How does a binder grip a surface where negative charges sit among aromatic rings? Carboxylates are costly to bury without polar partners, while rings favor close nonpolar contact. This site on a bacterial colicin D immunity protein domain-containing protein makes both demands.

Target sequence: MFEKSDKRRLYQLMDMYLSGNISDKVFCDEFYYSYDLEIDLDTLTAIEKEAFSELSTVSDRFSEFEEDHIKYPKGFYTAEELKQKIIETEEKLQNQSPQ

Starting binder, a nanobody (VHH): QVQLVESGGGLVQAGGSLRLSCAASGRTISNYAMGWYRQAPGKQRELVAAISHRDFAIYGDFVKGRFTISRGNAKNTVYLQMNSLSVEDTAVYYCAAIEVIGSVGGIYLEGTYQYWGQGTQVTVSS

All structures and binding effects here are computed, not measured. Numbering is sequential along each chain rather than by an antibody scheme, and CDR2 and CDR3 are the binder loops that meet the target. The starting binder is initially the best design so far.

If the starting binder acquires F56Q and G102M, which way does binding move?

Result: Sharply downward, by prediction. Binder Phe56, in CDR2, rests against target Arg61, Gly75 and Phe76, while Gly102, in CDR3, grazes target Cys28, Asp29, Tyr32, Ser59 and Asp60. The variant has no reliable bound model. Losing a ring and crowding a glycine's space are both plausible causes, and this pair cannot separate them.

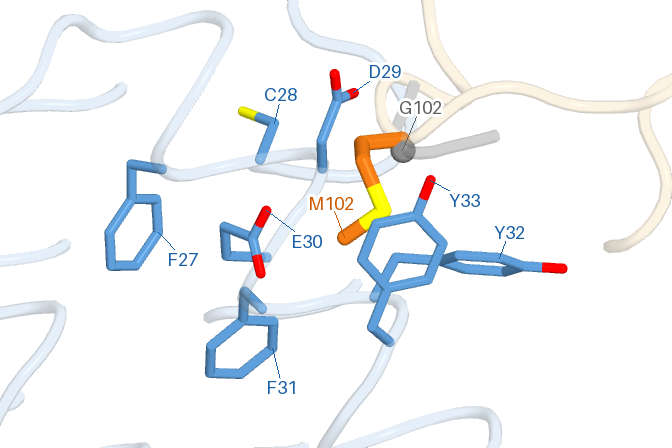
G102M is laid onto the earlier pose, with the old residue gray, the new side chain orange and target residues, including Cys28, Asp29 and Tyr32, blue. Dashes in these pictures mark polar contacts in a single prediction; the description keeps to bonds found in a majority of the models.

Does the R54L variant retain, exceed or fall short of the binding of the best design so far?

Result: It is predicted to fall short. Arg54, in the binder's CDR2, forms salt bridges with target Asp36 and Asp60. Leucine's placement is uncertain, but a hydrocarbon cannot pair with either carboxylate, which probably explains the loss.

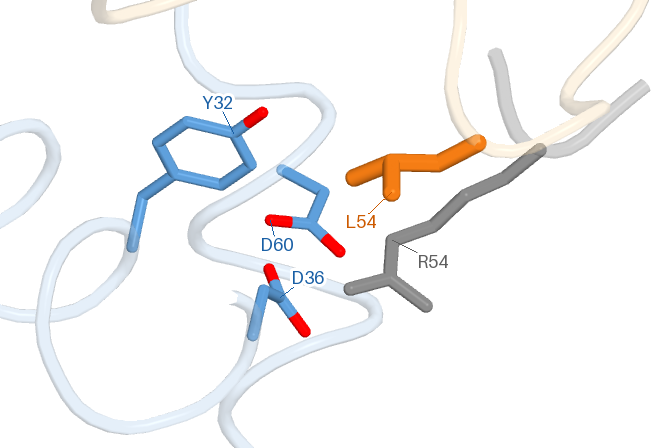
R54L is shown with target Tyr32, Asp36 and Asp60.

Does the G105H variant bind less well than the best design so far?

Result: Yes, much less well in the prediction. Binder Gly105, in CDR3, lightly brushes target Phe62, Ser63, Phe65, Asp68 and Phe76. No dependable pose emerges with histidine, whose ring may disturb this close approach.

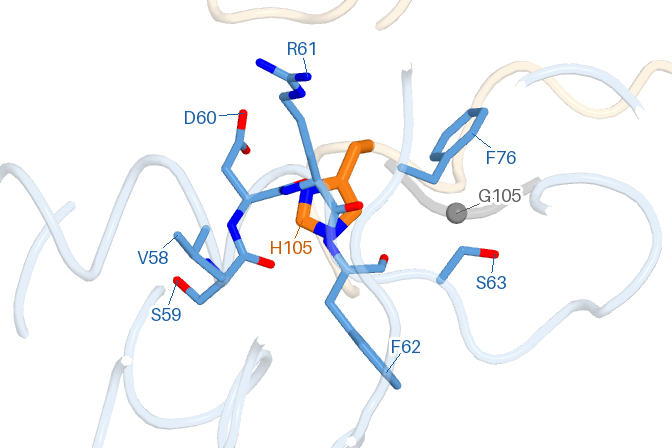
G105H is laid onto the earlier pose near target Phe62, Ser63 and Phe76.

What happens to binding when the binder carries G106Y?

Result: Predicted binding deteriorates greatly. Gly106, in CDR3, hydrogen-bonds through its backbone to target Asp68. The variant cannot be placed with confidence, but tyrosine might push that backbone out of line.

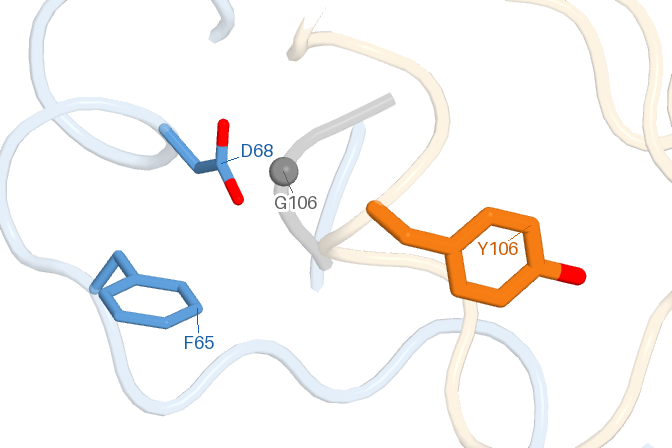
G106Y is shown with target Phe65 and Asp68.

If the best design so far acquires S103N, which way does binding move?

Result: Probably nowhere; predicted binding stays about flat. Binder Ser103, in CDR3, lies against target Asp60 and Phe62 and hydrogen-bonds to the latter's backbone. Asparagine keeps the packing without the bond, and binder Ile107 loses contact with target Phe76. That bond appears dispensable, though the substitution is not carried forward.

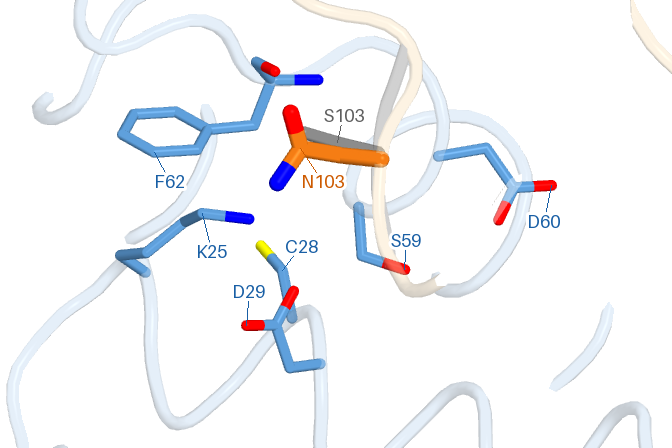
S103N is shown with target Asp29, Asp60 and Phe62.

Does the V100M variant match, exceed or fall short of the best design so far?

Result: Its computed binding falls short. Binder Val100, in CDR3, only just reaches target Tyr32. The longer methionine yields no trustworthy pose, and so slight a contact does not explain the loss.

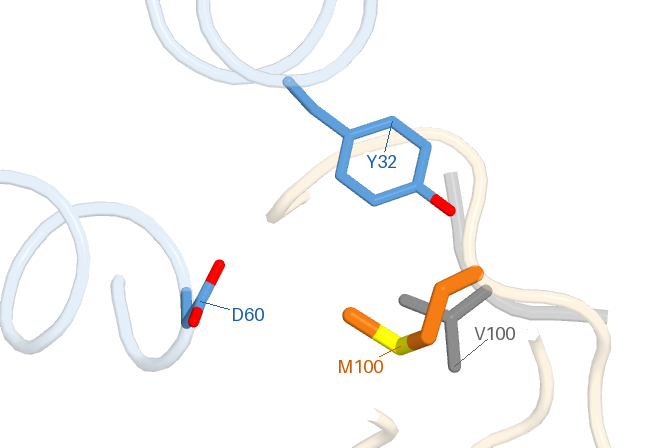
V100M is shown with target Tyr32 and Asp60.

Does the G105P variant bind less well than the best design so far?

Result: Yes, it is expected to bind less well. Proline stiffens the binder's backbone and removes an amide hydrogen where glycine skirts target Phe62 and Ser63. Either could matter, although the new contacts are unresolved.

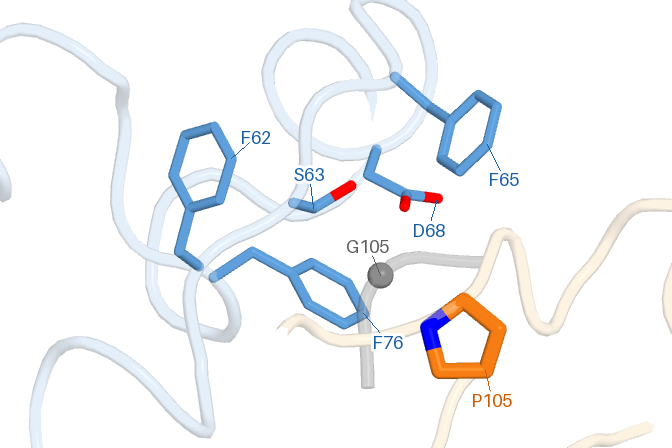
G105P is shown with target Phe62, Ser63 and Asp68.

What happens to binding when the binder carries G106A?

Result: Modelled binding deteriorates steeply. One added methyl group, at the residue whose backbone bonds to target Asp68, leaves no convincing pose. This suggests a need for glycine's tiny size or its unusual backbone angles.

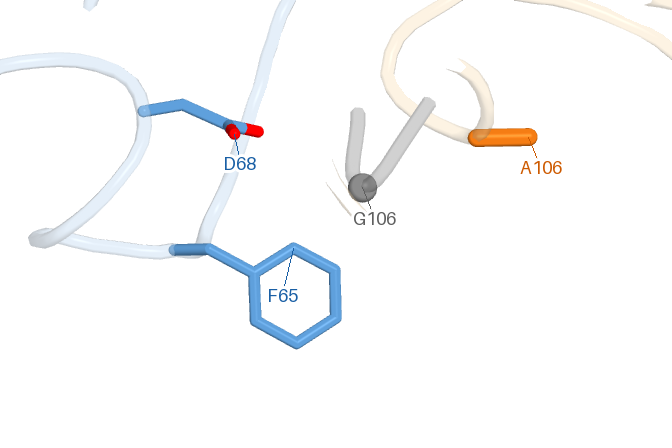
G106A is laid onto the earlier pose near target Phe65 and Asp68.

If the best design so far acquires F56Q alone, which way does binding move?

Result: Far downward, by prediction. The bound arrangement becomes uncertain even without G102M. Polar, flexible glutamine presumably cannot replace the flat ring that lies against target Arg61, Gly75 and Phe76.

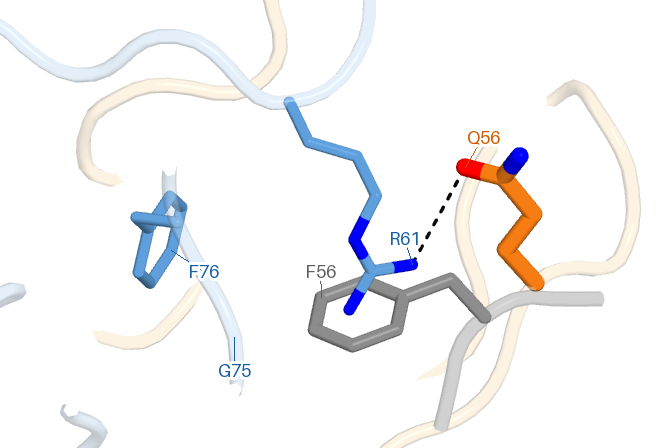
F56Q is shown with target Arg61, Gly75 and Phe76.

Does a variant with I101T and G106N retain, exceed or fall short of the binding of the best design so far?

Result: It is expected to fall short. Binder Ile101, in CDR3, leans on target Asp29 and Tyr33, and threonine offers less nonpolar surface. Asparagine may meanwhile upset the backbone bond to target Asp68. Neither is reliably placed, and their shares of the loss are unclear.

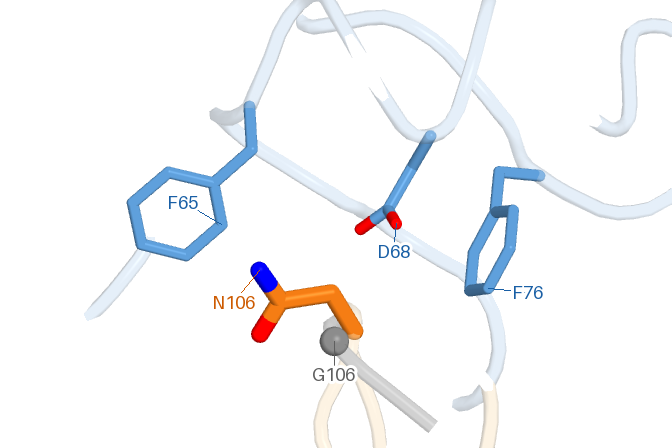
G106N is shown with target Phe65, Asp68 and Phe76.

Does a variant with F56W and S103W bind less well than the best design so far?

Result: Yes, predicted binding is far weaker. Tryptophan adds bulk at two existing contacts, one with target Arg61, Gly75 and Phe76, the other with target Asp60 and Phe62. No clear pose results, and crowding at either or both could be responsible.

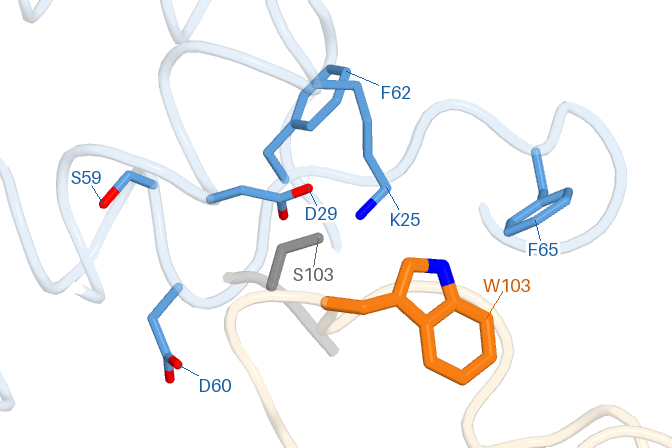
S103W is laid onto the earlier pose near target Asp60, Phe62 and Phe65.

What happens to binding when the binder carries G106N alone?

Result: Computed binding deteriorates severely. Like tyrosine and alanine, asparagine leaves the pose unsettled, supporting the idea that glycine lets this backbone meet target Asp68. The contacts do not explain why the loss is milder alongside I101T.

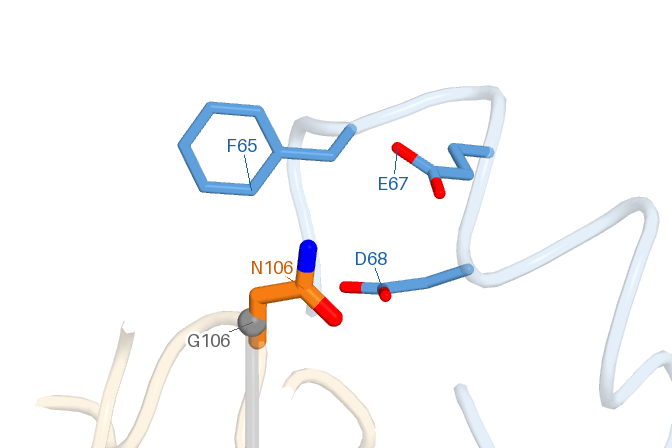
G106N is shown with target Phe65, Glu67 and Asp68.

If the best design so far acquires I101R and Y108W, which way does binding move?

Result: Strongly upward, by prediction, and both substitutions are carried forward. In CDR3, Tyr108 lies against target Glu67, Lys71 and Tyr72 and hydrogen-bonds to Lys71. Tryptophan keeps the Glu67 contact and bonds instead to target Asp68, a natural partner for its ring NH. Binder Arg101 only skims target Asp29, Tyr32 and Tyr33, giving up isoleucine's packing, but its charge may suit the acidic surface.

Elsewhere, binder Val100 settles against target Tyr32, while binder Arg54 and Ile107 lose their packing against target Asp60 and Phe76, respectively. Neither substitution can be credited alone.

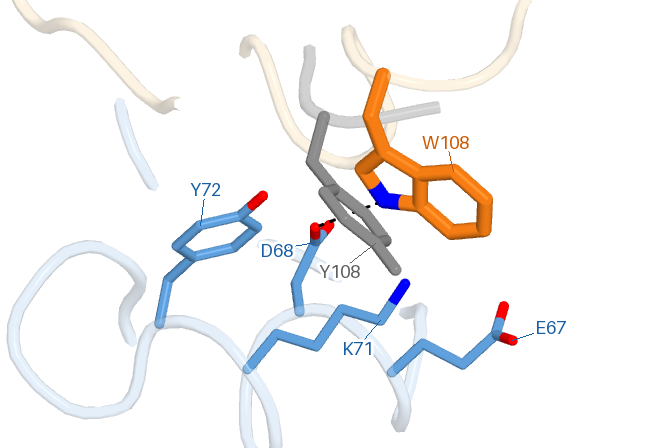
Y108W is shown with target Glu67, Asp68, Lys71 and Tyr72.

With V100Y and G105H added, does the binder match, exceed or fall short of the best design so far?

Result: Its predicted binding falls far short. Binder Tyr100 keeps valine's contact with target Tyr32 and adds a backbone hydrogen bond to it. Binder His105 presses against target Phe65 and Asp68, bonding to the latter, and binder Val104 and Trp108 gain contacts with target Phe76 and Lys71, respectively.

However, binder Gly106 loses its bond to target Asp68, and binder Phe56 and Ser103 lose their packing against target Phe76 and Phe62. The pair seems to gain contacts at the expense of more valuable ones.

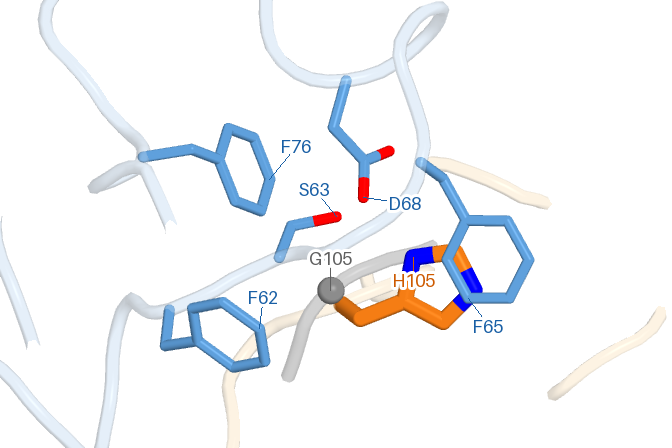
G105H is shown with target Phe62, Phe65, Asp68 and Phe76.

Does the R54K variant bind less well than the best design so far?

Result: No, it is predicted to bind better, and R54K is kept. Lysine preserves the salt bridges to target Asp36 and Asp60 and restores packing against Asp60. Its smaller charged tip may fit these carboxylates more easily while supplying the charge that leucine lacks.

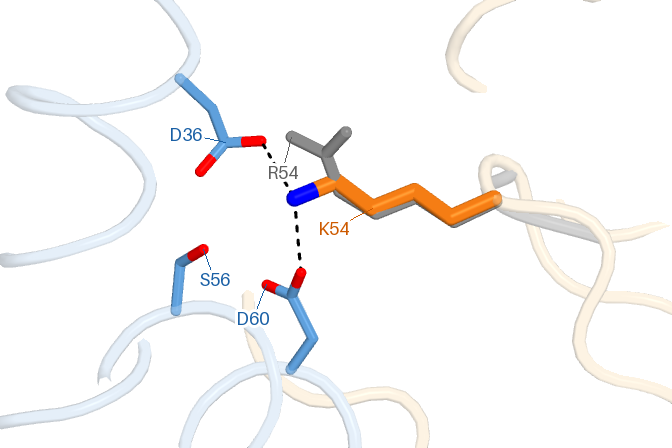
R54K is shown with target Asp36, Ser56 and Asp60.

What happens to binding when the binder carries F56E?

Result: Binding is expected to deteriorate sharply. Glutamate could in principle pair with target Arg61, but no credible pose appears. As with glutamine, losing the ring against target Gly75 and Phe76 is the likely cost, and the acidic site may also repel the new charge.

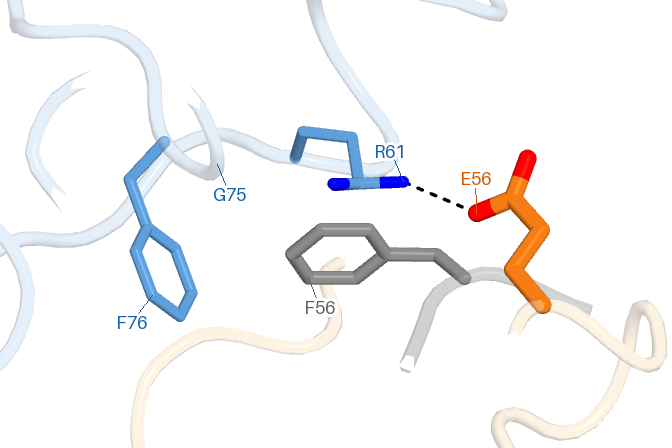
F56E is shown with target Arg61, Gly75 and Phe76.

The best design overall carries R54K, I101R and Y108W. It is predicted to bind far better than the starting binder, with moderate confidence in the modelled interface.

Final sequence: QVQLVESGGGLVQAGGSLRLSCAASGRTISNYAMGWYRQAPGKQRELVAAISHKDFAIYGDFVKGRFTISRGNAKNTVYLQMNSLSVEDTAVYYCAAIEVRGSVGGIWLEGTYQYWGQGTQVTVSS

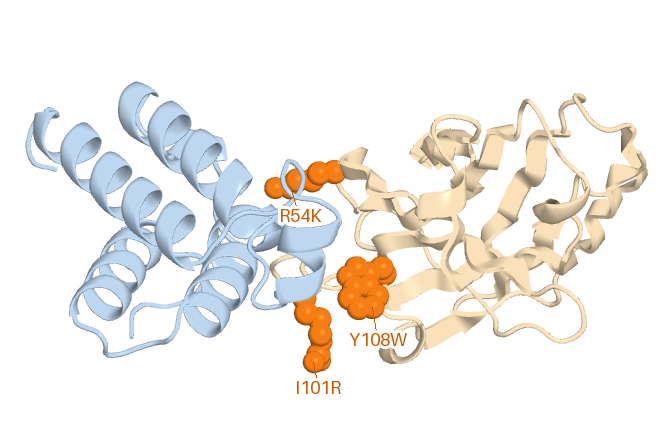
The final complex shows the target in pale blue and the binder in pale orange, with the R54K, I101R and Y108W side chains as orange spheres.

In the binder's CDR2, the predictions favor a positive charge at 54, preferably lysine, for target Asp36 and Asp60. They also favor Phe56 against target Arg61, Gly75 and Phe76, while the unvaried binder Ile58 covers target Tyr72 and Phe76.

In CDR3, they favor a close backbone fit, with binder Val104, Gly105 and Gly106 hydrogen-bonding to target Asp60, Phe62 and Asp68, respectively. Around this stretch, they prefer valine at 100, a small polar residue at 103, and Arg101 together with Trp108, while binder Leu109 meets target Phe65. They argue against removing the charge at 54, putting a polar chain in place of the ring at 56, or replacing the glycine at 105 or 106, even when doing so creates new contacts.